# Side-chain replacements in a minibinder against an ANTAR domain-containing protein

Target, from Jatrophihabitans: MDTNEMLELSQEFALLAAELHGDGDNQAALRRLVELAVKHVEGCGWASITAVRGGQGHSVAISDEVAQQVDDLQYKFGEGPCMAAAENASDYLLFDITDEPRWPRFTEAAAEQTPVRSVLAFQLAAGRAVALNLYADQRGAFSSDAIDTATIFAAQASCLIALNEAEDQATNLEAALESSRAIGVALGVLMSARKVTQEQAFALLRVASQNLHRKLRTVAAEVVETGTLPDLPEPKPAKTAEGSGSTRSTRSTAGAVSLDVSTR

Starting binder, 84 residues: SEEEREKLFEELKEVVKEIAKEYKENGKSHKEFFINFMNEQGKELFEKVKKKLKKELKNMSDKKIFVILMKMKTKLFFFGLELL

Backbone model:
């Protein structure tokens, strides 16, 4: 790669970042980056980005159908350089897949079913199960110069993946904060309706959540929406000995659970 | 040297910390921070690295220099992103 190509790459990355301004699409940016990697990495025919969750891989971005096919073989067998790069936080170079002993099910299928003969896989971020995958139709296609160019794309892809995850974490935090507010409102509703302490109202919410096999925040949201505790019927005075004031119960059938509202 | 790069990295982290604080205080998004890193701040950090490491870099090919700078920029971006 010469100096003019590095200037072109810098301009392409700057344009990619500028196009994300405002409501830009991170997935489109990853696809573009993968396509640029194929254009600029000497010998590279196809490329993709793999993410692994719970031992299952999927393609976040692909350059074309061949990249997807090679990715899918690795996912099918649960083995391969891209799966390994994502899971082991390591980089892998397969000089010739027909002479590669580490992943025999993958390499046998890939050699038979695809034009791919060499593979370069980069772990994209420490402790993250994401990899950049580069595929070529000739053995030994990735020279030292091509690997250097690919390293530049791996660095850029790592930044985009980190951005994507940071945005997801911010979204999840906002949802958690909204759930906490809903729980607080539900407690207030139950405290007023049942004439109980906050601790007692929380216990009511927990028992309903457990009996209904539903998350606490879901039950709380229903209390906010309806003013009542779902699936827990209001108690009827079967005995006069339990006349502890304005205690109310729901009409829930939550395993015939009677909630103690007299503590704290 | 590796020692010189690590020292420069620590100095640049202080610059990134100030930028991230400004973004956080002004409610700017992670995407806006990324875009700044790819455009204005990335160029400024790039020039600071070249200036500080001029002696070490003068005997390297342009591609090897670019690899070093992209790796350092990536680490600085990760550091800044965690501060948001």
């Amino acid at each position: 790669m010469d100096t003019n190509e590095m200037l072109e790459l810098s301009q392409e990355f700057a344009l990619l970042a500028a196009e994300l301004h405002g409501d830009g699409d991170n997935q489109a940016a990853l696809r573009r980056l993968v396509e640029l990697a194929v254009k600029h990495v000497e010998g590279c025919g196809w490329a993709s980005i793999t993410a692994v969750r719970g031992g299952q891989g999927h393609s976040v971005a692909i350059s074309d159908e061949v990249a997807q096919q090679v990715d899918d073989l690795q996912y099918k067998f649960g083995e391969g350089p891209c799966m390994a790069a994502a899971e082991n936080a390591s980089d892998y170079l397969l000089f010739d897949i027909t002479d590669e002993p580490r992943w025999p099910r993958f390499t046998e299928a890939a050699a038979e079913q695809t034009p791919v003969r060499s593979v370069l896989a980069f772990q994209l971020a420490a402790g993250r199960a994401v990899a950049l995958n580069l595929y070529a139709d000739q053995r030994g296609a990735f020279s030292s110069d091509a690997i250097d160019t690919a390293t530049i794309f791996a660095a850029q892809a790592s930044c985009l993946i980190a951005l994507n995850e940071a945005e997801d974490q911010a979204t999840n935090l906002e949802a958690a904060l909204e759930s906490s507010r809903a729980i607080g409102v539900a407690l207030g509703v139950l405290m007023s309706a049942r004439k109980v302490t906050q601790e007692q109202a929380f216990a009511l919410l927990r028992v309903a959540s457990q009996n209904l096999h539903r998350k606490l925040r879901t039950v709380a949201a229903e209390v906010v929406e309806t003013g009542t505790l779902p699936d827990l019927p209001e108690p009827k005075p079967a005995k006069t000995a339990e006349g502890s004031g304005s205690t109310r119960s729901t009409r829930s059938t939550a395993g015939a659970v009677s909630l103690d509202v007299s503590t704290r | 040297s590796e020692e010189e790069r690590e020292k420069l990295f620590e100095e640049l982290k202080e610059v990134v910390k100030e930028i991230a604080k400004e973004y956080k205080e002004n409610g700017k998004s992670h995407k806006e921070f990324f875009i700044n890193f790819m455009n204005e701040q990335g160029k400024e950090l790039f020039e600071k690295v070249k200036k500080k490491l001029k002696k070490e870099l003068k005997n390297m090919s342009d591609k090897k220099i670019f690899v070093i700078l992209m790796k350092m920029k990536t680490k600085l971006f990760f550091f800044g992103l965690e501060l948001l």

The site is mostly helical. Binder helix 2 lies against target A17, L20 and L163, while helix 4 runs from target M6 and the acidic D145 and D148, past I152 and C159, to A166.

All structures and binding changes are computed, with none measured in the laboratory. Each round makes replacements in the reference, the best binder so far.

## 1. K63->L

Binder K63, in helix 4, touches target M1, M6 and D148, forms a salt bridge with D145 and hydrogen-bonds to T149. According to the model, K63->L likely has no effect on binding, and the reference stays. Leucine retains M6, D145 and D148 without the polar bonds, suggesting that nonpolar contact can substitute for them.

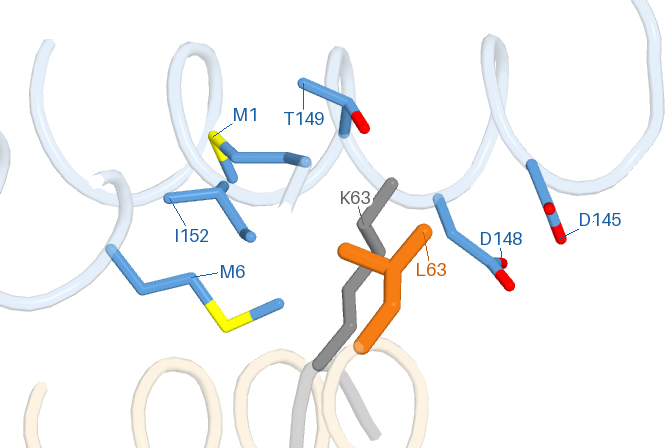
K63->L near target M6, D145 and D148, with the old side chain gray, the new one orange and target residues blue. Throughout, dashed lines are the polar contacts of just the one model drawn; the text follows the consensus of the predictions, so the two can differ.

## 2. F78->Q/E82->K

In helix 4, F78 rests against target A125, S158 and A162, while E82 has no stable partner. Predicted binding improves over the reference, and both replacements are carried forward. Q78 only grazes those residues and K82 makes no lasting contact, so the contacts do not explain the gain.

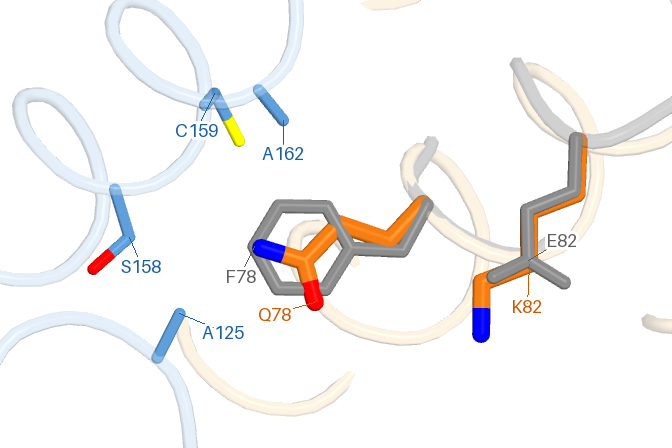
F78->Q/E82->K beside target A125, S158 and A162.

## 3. K63->F

K63 now forms salt bridges with target E5 and D145 and also contacts M6, D148 and T149. With K63->F, modelled binding improves, giving a new reference. The ring covers target M1, M6, D145, D148 and T149. Its broad face plausibly repays the lost salt bridges, which are often worth little when exposed to water.

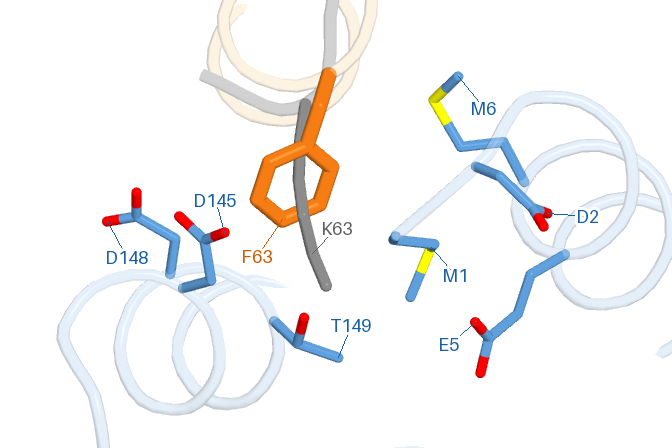
K63->F among target M1, M6, D145, D148 and T149.

## 4. M38->E/T74->S

M38, in helix 2, brushes target A17 and Q156; T74, in helix 4, meets A155, Q156 and C159. With both replacements, the modelled complex seems more tightly bound and becomes the reference. E38 contacts target A17 and hydrogen-bonds to Q156, while S74 bonds to the A155 backbone. Either polar link could contribute.

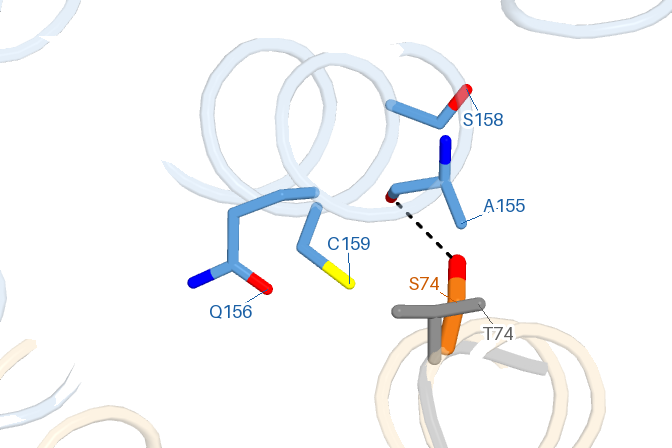
T74->S beside target A155, Q156 and C159.

## 5. K31->R/L81->W

K31, in helix 2, touches target L20, L163 and E167 and bonds to the G24 backbone. L81, in helix 4, contacts A162, L163 and A166. Under these replacements, predicted affinity drops sharply, and both are discarded. R31 adds polar bonds and W81 keeps leucine's partners, but binder V67 and Q78 lose contacts. The larger side chains may displace helix 4.

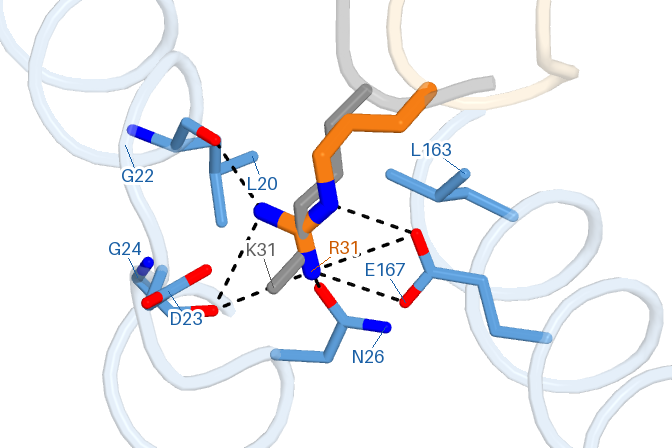
K31->R near target L20, G24, N26 and E167.

## 6. H30->F/K64->N

H30, in helix 2, touches target A166, and K64, in helix 4, forms a salt bridge with D148. The model indicates that the pair likely leaves binding unchanged, so the reference stands. F30 extends to target E167 and A170, while N64 hardly reaches D148. A gain may offset a loss, or both may be minor.

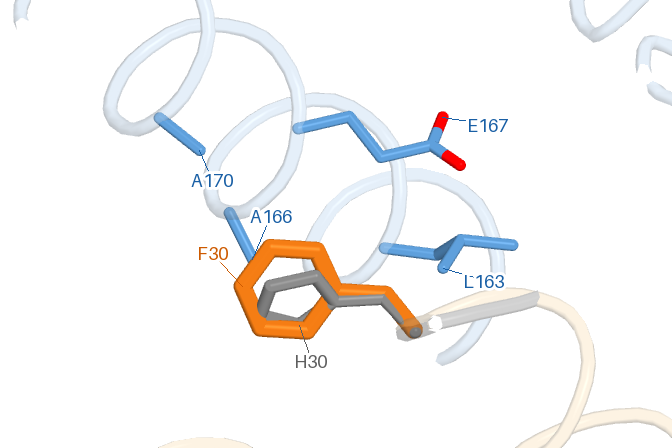
H30->F facing target A166, E167 and A170.

## 7. Q78->D

Q78 hydrogen-bonds to target R128 and contacts S158, C159 and A162. Computed binding holds steady against the reference, which is retained. The shorter aspartate just skims target A162, suggesting that glutamine's contacts contribute little.

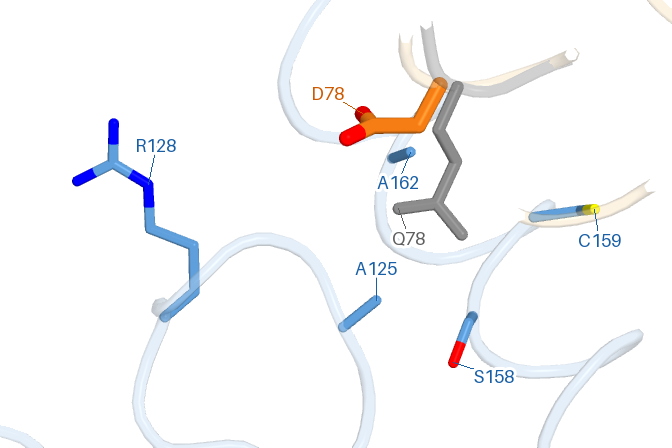
Q78->D near target R128, S158 and A162.

## 8. H30->Y/K64->P

H30 lies against target A166, and K64 pairs with D148. With these replacements, predicted binding weakens greatly, and neither is kept. The model cannot place the binder reliably. Since round 6 tolerates a larger ring at 30 and loss of the salt bridge, the likelier cause is proline disrupting helix 4, although tyrosine is not tested alone.

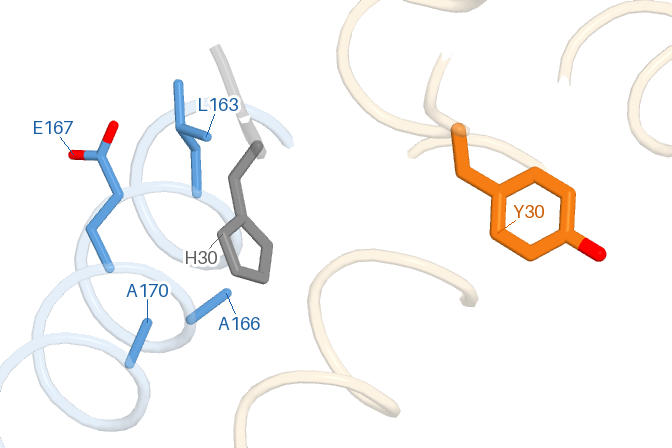
H30->Y, overlaid on the reference pose, near target A166, E167 and A170.

## 9. V15->K/N36->F

Neither V15, in helix 1, nor N36, in helix 2, has a persistent target contact. With the pair, the predicted complex seems more tightly bound, and it becomes the reference. K15 and F36 also stay clear of the target. Contacts offer no explanation, though an effect on the binder's own fold is possible.

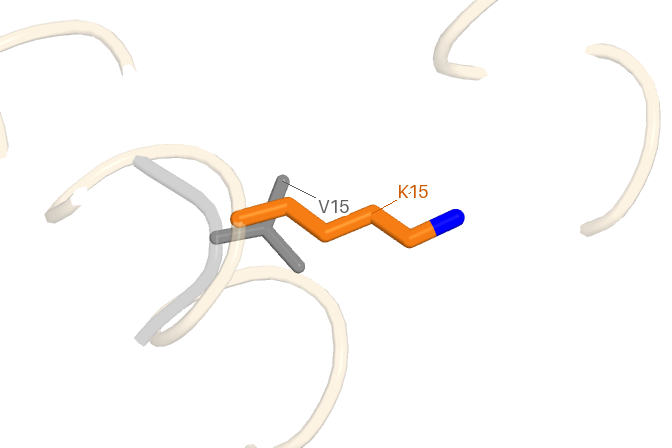
V15->K, with no target residue close enough to draw.

## 10. I35->L/D62->W

I35, in helix 2, contacts target A17 and H21, while D62, in helix 4, grazes M6. Under these replacements, expected affinity holds steady, as does the reference. L35 adds target A18, but W62 remains marginal to M6. The similar aliphatic residue probably does the same job, and the tryptophan finds little to cover.

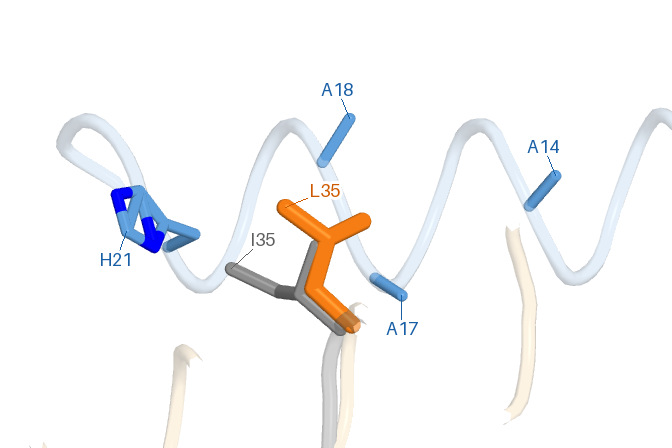
I35->L beside target A17, A18 and H21.

## 11. F63->L/K71->R

F63 covers target M1, M6, D145, D148 and T149; K71, also in helix 4, touches T151. By the model's account, the pair likely has no effect on binding, and it is not adopted. L63 loses only target T149, and R71 retains T151. Taken with rounds 1 and 3, this suggests that phenylalanine's advantage is modest or depends on context.

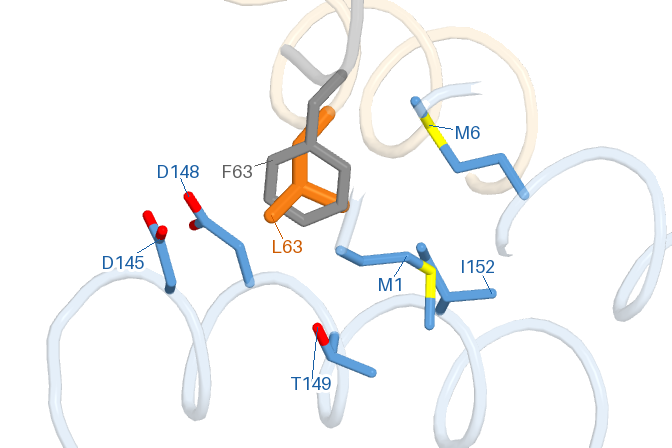
F63->L among target M1, M6, D145 and D148.

## 12. F63->V/L81->G

F63 holds the patch around target M6 and D145, and L81 meets A162 and A166. Predicted binding deteriorates severely versus the reference, which stays. No dependable arrangement emerges. Both ends of the helix 4 interface lose nonpolar bulk, and both new residues favor helices less, so either could be responsible.

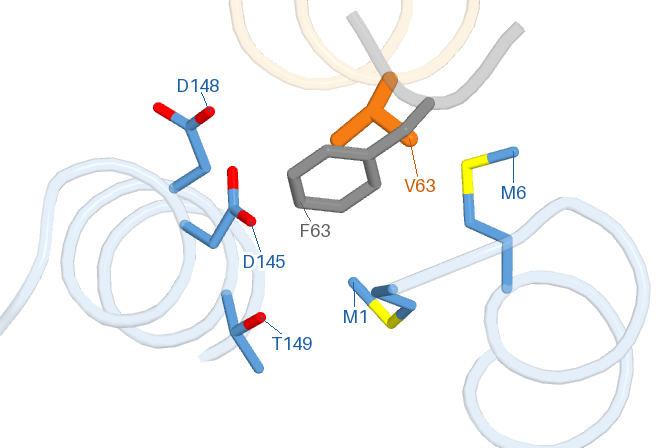
F63->V near target M1, M6, D145 and D148.

## 13. K31->T/Q78->L

K31 contacts target L20 and L163, hydrogen-bonds to N26 and forms a salt bridge with E167. Q78 touches S158 and A162. With this pair, computed binding weakens drastically, and it is dropped. The binder's placement is uncertain. Threonine is probably too short for lysine's partners, but leucine at a position that accepts polar residues may also matter.

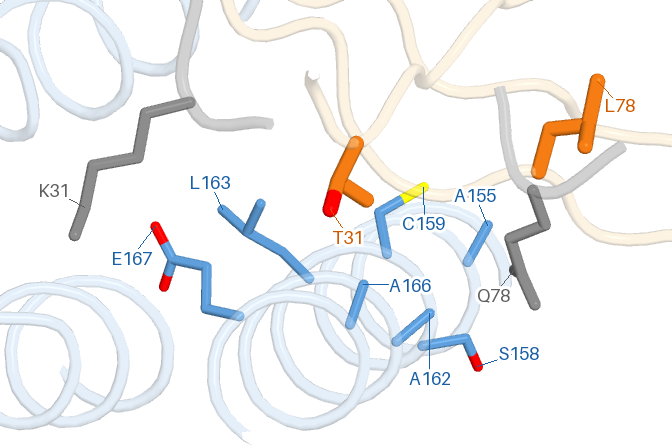
K31->T/Q78->L, overlaid on the reference pose, near target S158, A162, L163 and E167.

## 14. K71->M/S74->V

K71 touches target T151, and S74 bonds to the A155 backbone. With both replaced, the modelled complex seems more loosely bound, so the reference remains. M71 scarcely meets target T151 and A155; V74 contacts A155 and C159 without the hydrogen bond. A branched, wholly nonpolar residue may suit position 74 poorly, though methionine could share the cost.

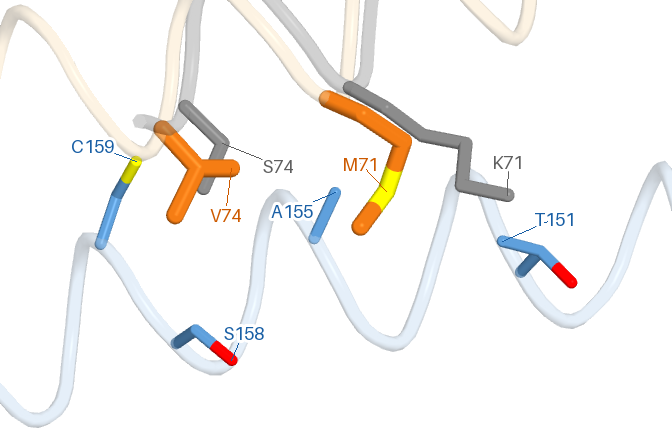
K71->M/S74->V near target T151, A155 and C159.

## 15. F66->L/S74->E

F66, in helix 4, lies on target M6 and I152, while S74 bonds to A155. Under this pair, predicted affinity holds steady, and the reference is kept. L66 preserves both hydrophobic contacts, and E74 touches target A155, S158 and C159. Neither the ring at 66 nor serine's hydrogen bond appears essential.

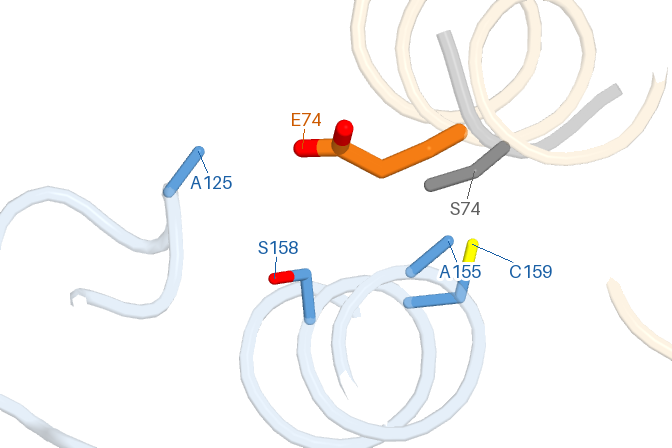
S74->E beside target A155, S158 and C159.

## 16. F66->Q/L81->Q

F66 contacts target M6 and I152, and L81 contacts A162 and A166. The model suggests that the pair likely diminishes binding greatly, and it is set aside. Q66 loses target I152, and Q81 loses A166 despite bonding to the A162 backbone. Polar amides probably suit these nonpolar patches poorly, though their effects cannot be separated.

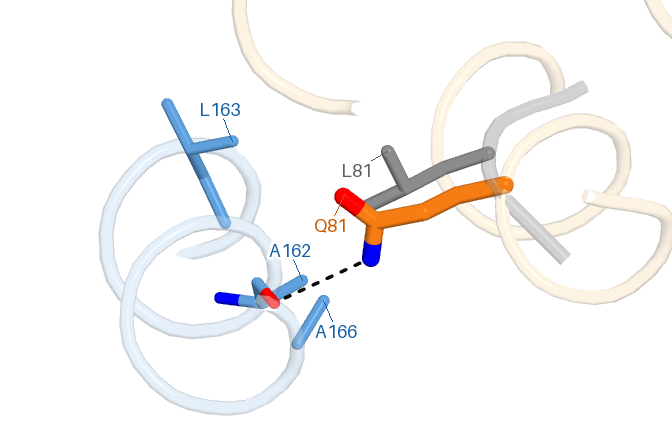
L81->Q facing target A162, L163 and A166.

## 17. F34->I

F34, in helix 2, sits among target A17, L20, C159, L160 and L163. Modelled binding deteriorates versus the reference, and phenylalanine stays. Isoleucine reaches only target A17, while binder K31 and E38 lose polar bonds. This pocket appears to need the ring's reach as well as its hydrophobicity.

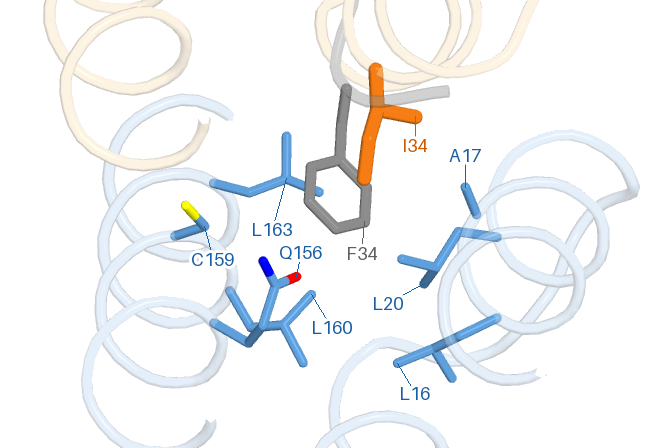
F34->I among target A17, L20, C159, L160 and L163.

## Final design and what the target favors

The best design is the round 9 reference: SEEEREKLFEELKEKVKEIAKEYKENGKSHKEFFIFFENEQGKELFEKVKKKLKKELKNMSDFKIFVILMKMKSKLFQFGLKLL

It carries V15->K/N36->F/M38->E/K63->F/T74->S/F78->Q/E82->K. Its interface is modelled with confidence, and its predicted binding is far better than the starting binder's.

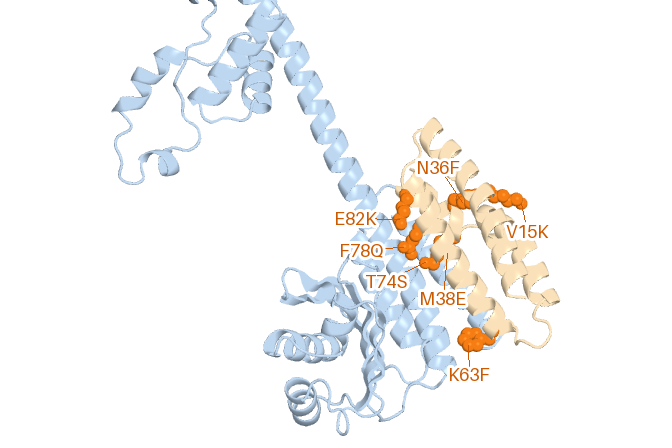
The final complex, with the target pale blue, the binder pale orange and side chains differing from the start as orange spheres.

The predictions favor a hydrophobic framework: F34 in the pocket between target L20 and L163, phenylalanine or perhaps leucine at 63 over target M6, either residue at 66 against I152, and L81 against A162 and A166. Around it they favor K31 reaching target N26 and E167, and E38 with S74 near Q156 and A155. Every variant altering 31 or 81 fares far worse, although each includes a second replacement.

Binder positions 30, 35, 62, 64 and 78 accept some alternatives, and the salt bridges to target D145 and D148 appear dispensable. The predictions argue against shrinking F34 and, less directly, against glutamine on the nonpolar patches, valine at 74, and proline or glycine within helix 4.